Scientist: The target is a YokE-like PH domain-containing protein from Lactobacillales, possibly just one domain of it, and the design is a 66-residue minibinder.

Target: MEIIEDLKSQISFFGFEMTDTDSLIALDKGEQNFVLFWAKDGFVLFETSKEGVWRANRPIVIPSNRIQKVSFEKRLLGNPKLILQYLDKEETFVVPMKCRFHQNQKTEVKKFINTIEGLKG

Starting design: MKKTADMTDEEALEQFRKKFPNIFKYQEKKYGKGNKKALADLFRKLFDGFVDAFDEVYEADRKAAQ

Co-folded model of the target and the binder:
Amino acid sequence: MEIIEDLKSQISFFGFEMTDTDSLIALDKGEQNFVLFWAKDGFVLFETSKEGVWRANRPIVIPSNRIQKVSFEKRLLGNPKLILQYLDKEETFVVPMKCRFHQNQKTEVKKFINTIEGLKG
Amino acid sequence: MKKTADMTDEEALEQFRKKFPNIFKYQEKKYGKGNKKALADLFRKLFDGFVDAFDEVYEADRKAAQ
């Protein structure tokens, strides 16, 4: 079991409802690395090392009613971008379609895109 | 949500292994097998960080609903 799966199990313990539409996704922002857990109750963002090891700092937890915008920018070449607006700020991440510490990354990203484009309920 | 203030080092280590088994294995290699206090304190920090982050969300939602 991969290191980032430990994070998912604890988010459930703290009360986020787990469903089939949840996504666990590695993200990059410059030299910083993150793991995003996306659920209908909100999202949780963990800062990690390049190897996916959580830095054991305080995670960012944003409930759904505090999320202002989520969008996915497909690119002709290269990895797509994720844009998150929350708490009156906007962050842009690069979404690697392949990730050595997260073998399901591609599948999780595809599921996430379907979810945020409103194709499932 | 209840923080780790009342946990002994032994209890914190047990919870670290149960709740974050893969993180525990990685950090044990970093700190060394005999450094139980450092590992227990690391668990307290990361678990209490979870508690703080989720409790803060709950309080903010309550105030916003007023």

What is the site like?

Colleague: It is largely hydrophobic. A target helix supplies I3, F13 and F14 alongside polar D6 and Q10, strands add F46 and V61, and a loop runs from V53 through W54 and R58 to P59. The binder meets it mainly with its second and third helices. All structures and binding effects here are computed, not measured.

Scientist: Each round mutates the working design, the best binder so far, and is compared with it. What about Q27->V with F47->K?

Colleague: Predicted binding is weaker, and the variant has no reliable pose. Binder Q27, in helix 2, only grazed target V53, while F47, in helix 3, lay against target F13 and F14. A charge beside those rings may be costly, but the mutations aren't separated.

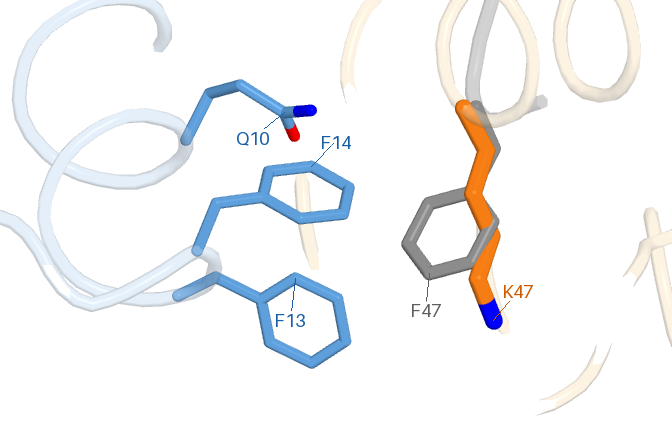
F47->K near target Q10, F13 and F14, with the old side chain gray, the new one orange and target residues blue. Each close-up shows one of several predicted models, with close polar atoms joined by dashes; the text goes by what most predictions agree on, which may be fewer bonds.

Scientist: And E56->D, in helix 3?

Colleague: Predicted affinity is about the same. The shorter acid keeps the salt bridge to target R58, though binder D52 loses a backbone hydrogen bond to that arginine. The working design stays.

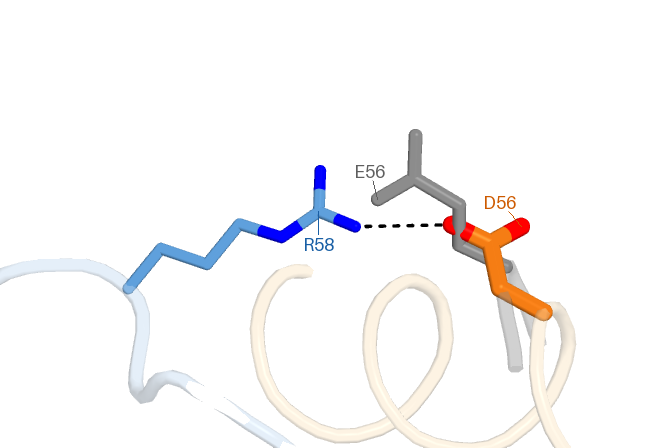
E56->D beside target R58.

Scientist: What comes of F47->Y with F50->W?

Colleague: Predicted binding is essentially unchanged, so neither is kept. Y47 holds target F14 but loses F13. Binder F50 sat mid-interface against target Q10, I11, F14, F46 and W54; the larger tryptophan gives up F46 and reaches L7 and P59, with no net benefit.

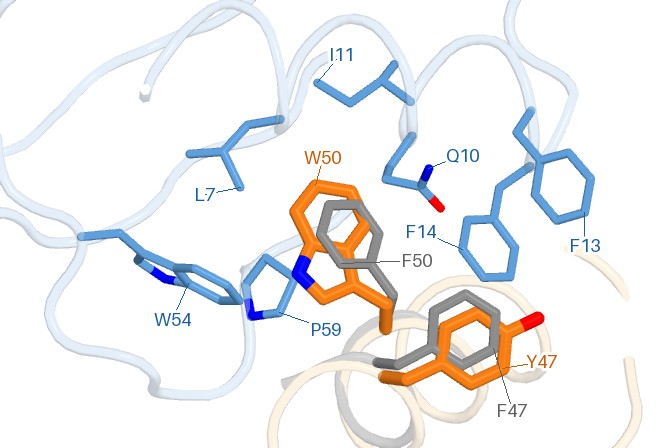
F50->W and F47->Y among target L7, Q10, I11, F13, F14, W54 and P59.

Scientist: Next come P21->D, K45->F and A53->G.

Colleague: That variant is expected to be a much weaker binder, and its placement is uncertain. Binder P21 rested on target D6, K45 brushed target A56, and A53 met target P59 and V61. An acid beside D6 could repel, and glycine could loosen helix 3, but neither is tested alone.

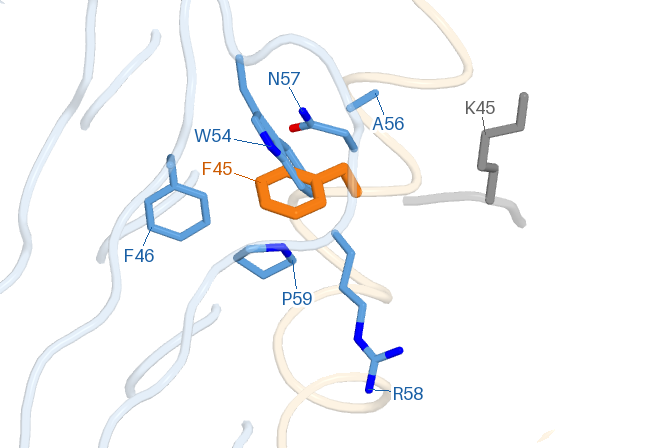
K45->F, laid onto the earlier pose, near target W54, A56, N57 and R58.

Scientist: How about K45->D with F47->E?

Colleague: Predicted affinity is far lower, with no dependable pose. Binder K45 had little contact to lose, so I suspect the carboxylate replacing F47 beside target F13 and F14, where shedding water would be costly. The change at 45 may contribute too.

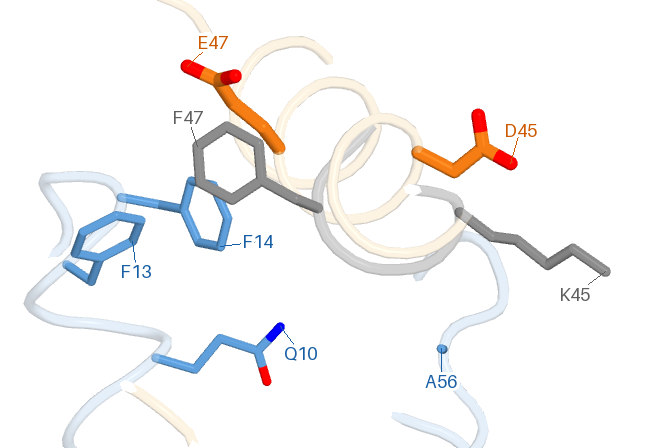
F47->E and K45->D near target Q10, F13, F14 and A56.

Scientist: And F20->R with F50->V?

Colleague: Predicted binding is much weaker, and no convincing complex emerges. Binder F20, in the loop before helix 2, lay against target D6 and Q10. Arginine adds charge there, while valine may be too short to fill F50's place by target F14 and W54. Either could be responsible.

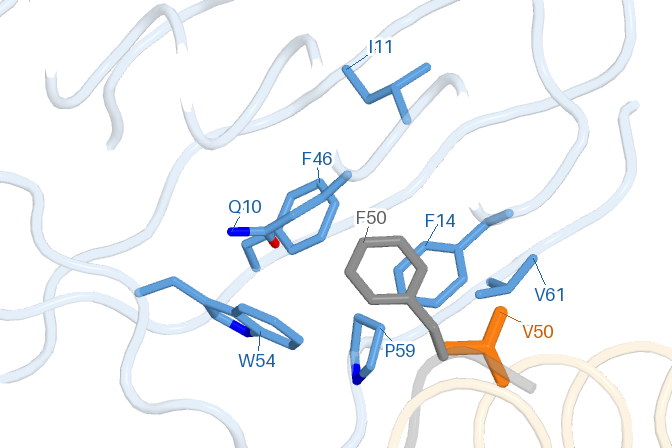
F50->V among target Q10, I11, F14, F46 and W54.

Scientist: What do Y26->H, E56->K and A60->S do?

Colleague: They leave predicted affinity about level and aren't kept. H26 retains the tyrosine's contacts with target I3 and V53. K56 replaces the salt bridge with a like charge near target R58, while S60 turns a faint contact with target R66 into a hydrogen bond. Gain and loss may cancel.

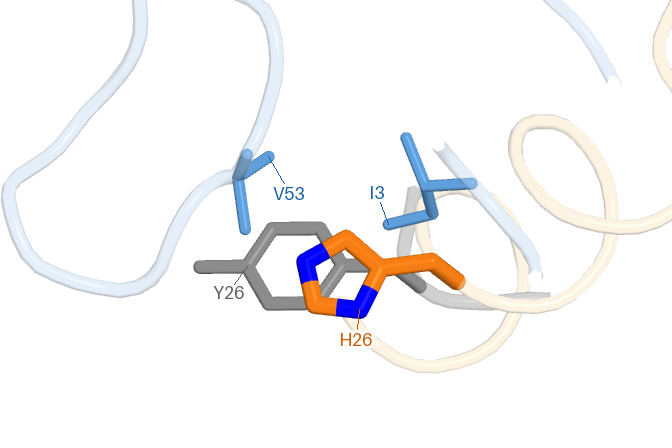
Y26->H against target I3 and V53.

Scientist: Then F47->N with E56->D?

Colleague: This is expected to be about as strong a binder, so the working design stands. N47 scarcely reaches target F14, and D56 leaves target R58 to skim R66. The pose shifts, bringing binder K19 onto target F13 and binder L46 onto target F46, which may compensate. So a ring at 47 isn't indispensable.

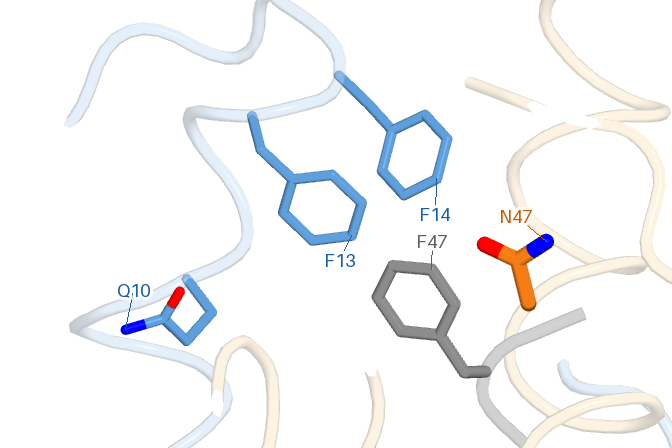
F47->N near target Q10, F13 and F14.

Scientist: What about Y26->D, F50->Y and F54->R?

Colleague: Predicted affinity is lower, and the pose is unresolved. Binder Y26 covered target I3 and V53, and F54, in helix 3, covered target F14, F16 and V61. Both become charged, and position 50 gains a hydroxyl in greasy surroundings. Any of these could hurt.

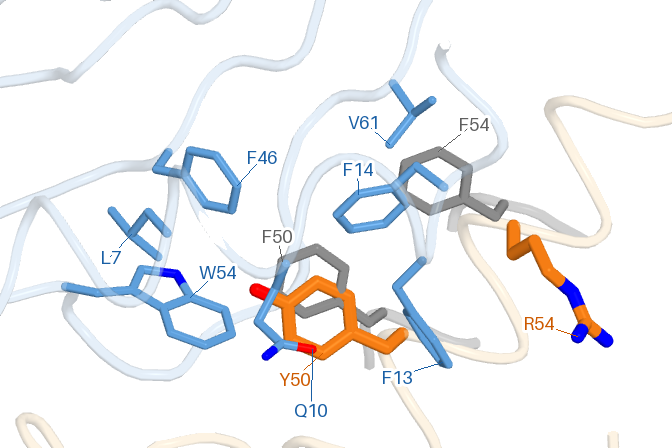
F50->Y and F54->R near target F13, F14, F46, W54 and V61.

Scientist: And K19->E, F47->Y and D61->G?

Colleague: The result is expected to be a weaker binder, without a trustworthy pose. Binder K19, in helix 1, touched target Q10 and shared a backbone hydrogen bond with it; D61 was only just within reach of target R66. Y47 was tolerated alongside W50, so the charge reversal or the glycine in helix 3 seems more suspect.

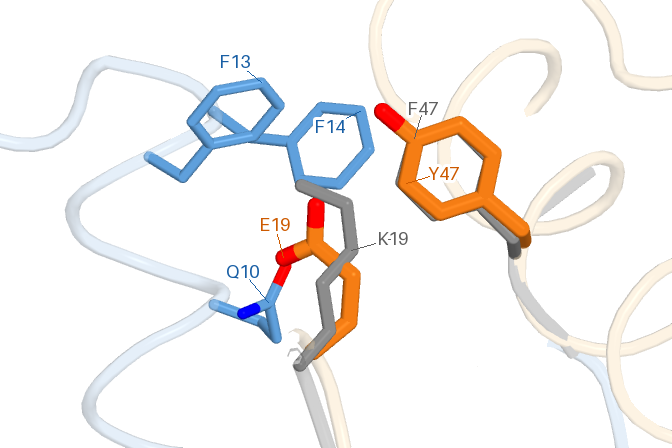
K19->E and F47->Y, laid onto the earlier pose, near target Q10, F13 and F14.

Scientist: How does F47->V with D61->N fare?

Colleague: Predicted binding is weaker, and the binder can't be placed with confidence. Valine removes the ring facing target F13 and F14, and asparagine removes a charge near target R66. Since N47 was tolerated, losing the ring is an incomplete explanation; valine's poor fit to helices might matter.

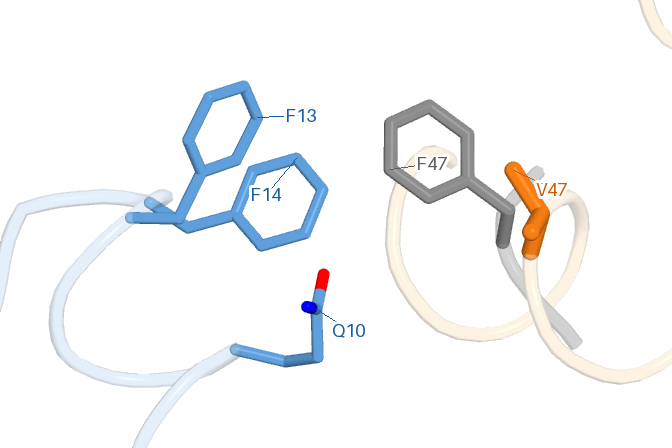
F47->V near target Q10, F13 and F14.

Scientist: What about M1->H, at the binder's N-terminus?

Colleague: Predicted affinity is higher, and this becomes the working design. Methionine touched target F14, whereas histidine lies against both F13 and F14, plausibly because a flat ring suits that aromatic pair. Binder N22 also gains a hydrogen bond to target E2's backbone, but that appeared in rounds with no improvement too.

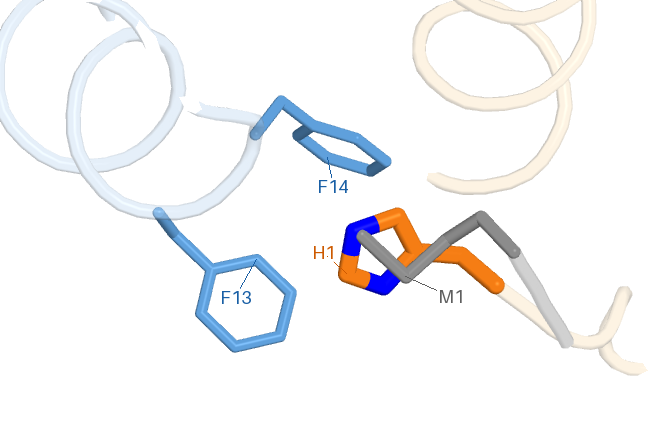
M1->H beside target F13 and F14.

Scientist: And E56->N?

Colleague: Predicted binding is weaker. The salt bridge to target R58 goes, and asparagine hardly meets the arginine. That suggests the charge helps here, although earlier variants carrying additional mutations lost the bridge without a net penalty.

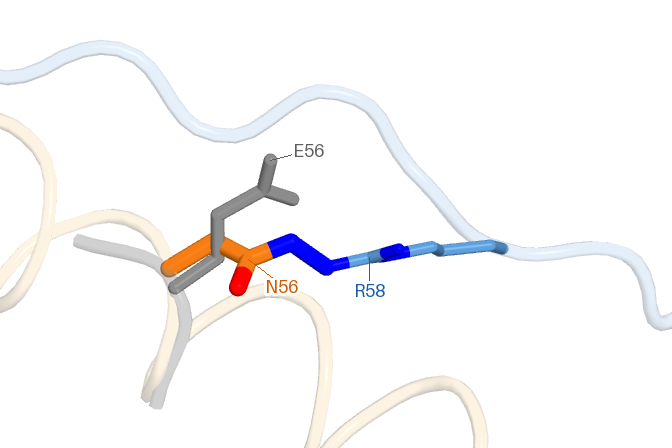
E56->N beside target R58.

Scientist: Now K19->V, F20->L and L42->M?

Colleague: Predicted affinity falls a long way, and no pose is credible. Binder K19 met target Q10, F20 lay on target D6, Q10 and W54, and L42, in helix 3, grazed target A56. Altering the neighbours at 19 and 20 may unsettle the approach to helix 2, though that is inference.

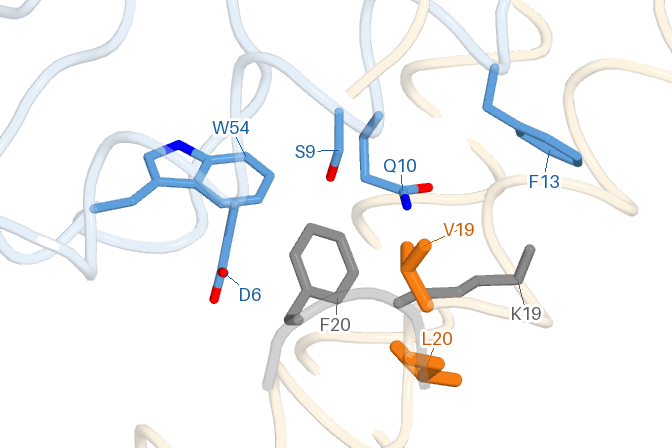
K19->V and F20->L, laid onto the earlier pose, near target D6, Q10, F13 and W54.

Scientist: What happens with F20->Y and A53->L?

Colleague: The variant is expected to be a far weaker binder, with its position in doubt. Tyrosine adds a hydroxyl where F20 met target D6, Q10 and W54, and leucine adds bulk where A53 fitted against target P59 and V61. Crowding at either spot is plausible.

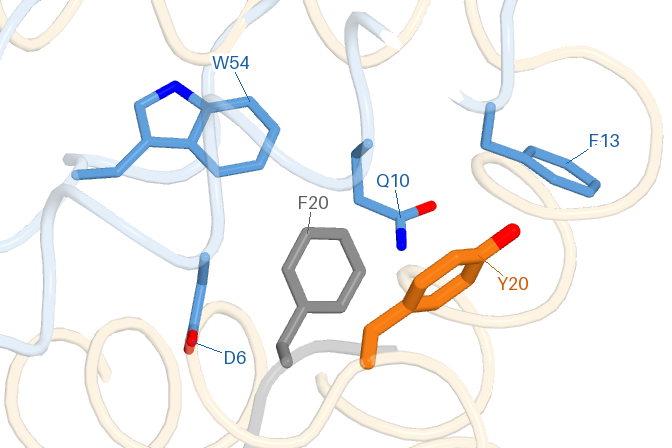
F20->Y, laid onto the earlier pose, near target D6, Q10, F13 and W54.

Scientist: And G49->S with F50->L?

Colleague: Predicted binding is stronger, and both join the working design. Binder G49, in helix 3, made only glancing contact with target R58 and P59; serine rests on target W54 and hydrogen-bonds to the backbone of target A56. L50 lets go of target L7 and I11 but keeps Q10, F14, F46 and W54. The new bond may help while leucine preserves the hydrophobic centre, but the pair shares the credit.

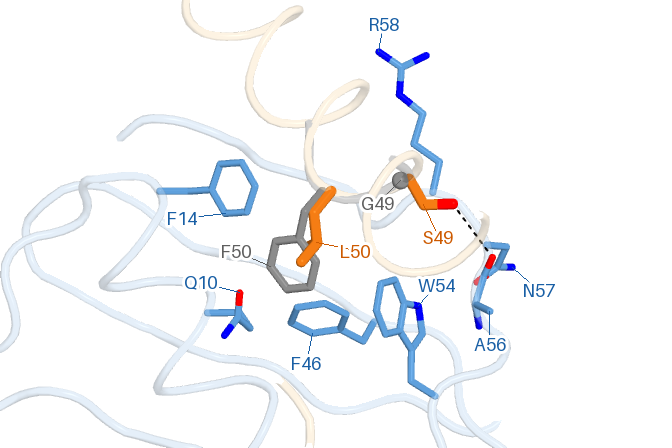
F50->L and G49->S among target Q10, F14, F46, W54 and A56.

Scientist: What about Q27->Y, F54->Y and E59->G?

Colleague: Predicted affinity is higher, and all three are carried forward. Y27 settles onto target V53, which glutamine only skimmed. Y54 keeps target F14 and trades F16 and V61 for F13, while binder H1 gains a hydrogen bond to that residue's backbone. Position 59 has no lasting target contact before or after. Better cover of V53 and F13 may explain the gain, but no mutation is isolated.

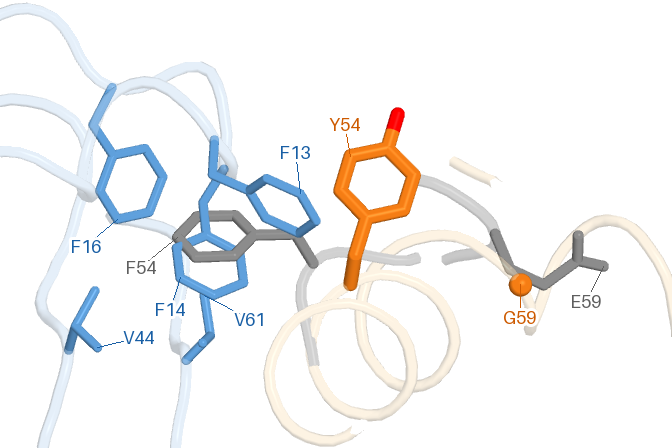
F54->Y and E59->G, with target F13, F14, F16, V44 and V61.

Scientist: Which design is best overall?

Colleague: That one, combining M1->H, Q27->Y, G49->S, F50->L, F54->Y and E59->G. It is expected to be a far stronger binder than the start, and its modelled interface is confident.

Final design: HKKTADMTDEEALEQFRKKFPNIFKYYEKKYGKGNKKALADLFRKLFDSLVDAYDEVYGADRKAAQ

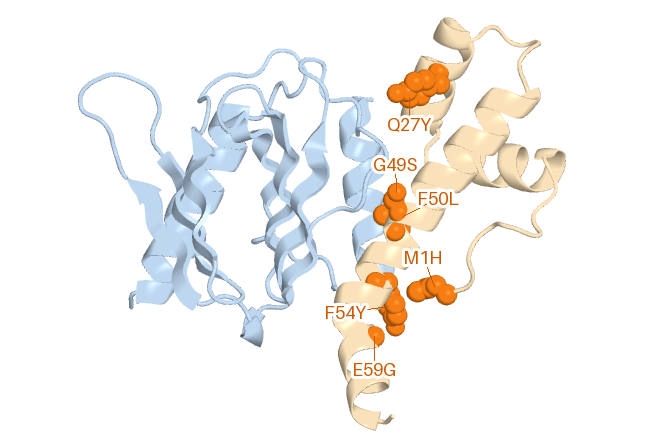
The final complex, with the target pale blue, the binder pale orange and side chains that differ from the start as orange spheres.

Scientist: So what does this target want from a binder?

Colleague: The predictions favor hydrophobic cover for target F13, F14 and W54, with leucine at binder position 50 and rings at 1 and 54; 47 is more flexible. They favor aromatics at 26 and 27 over target I3 and V53, and serine at 49 bonding to the target's loop. Binder N22 and I23 hold target D6 through hydrogen bonds and V57 covers target V61 and P63, though none was varied. An acid at 56 suits target R58, with some latitude.

They disfavor new charges facing the hydrophobic surface, valine at 47 or 50, and replacing K19, F20 or A53. Those warnings all come from combined mutations, so each individual position remains uncertain.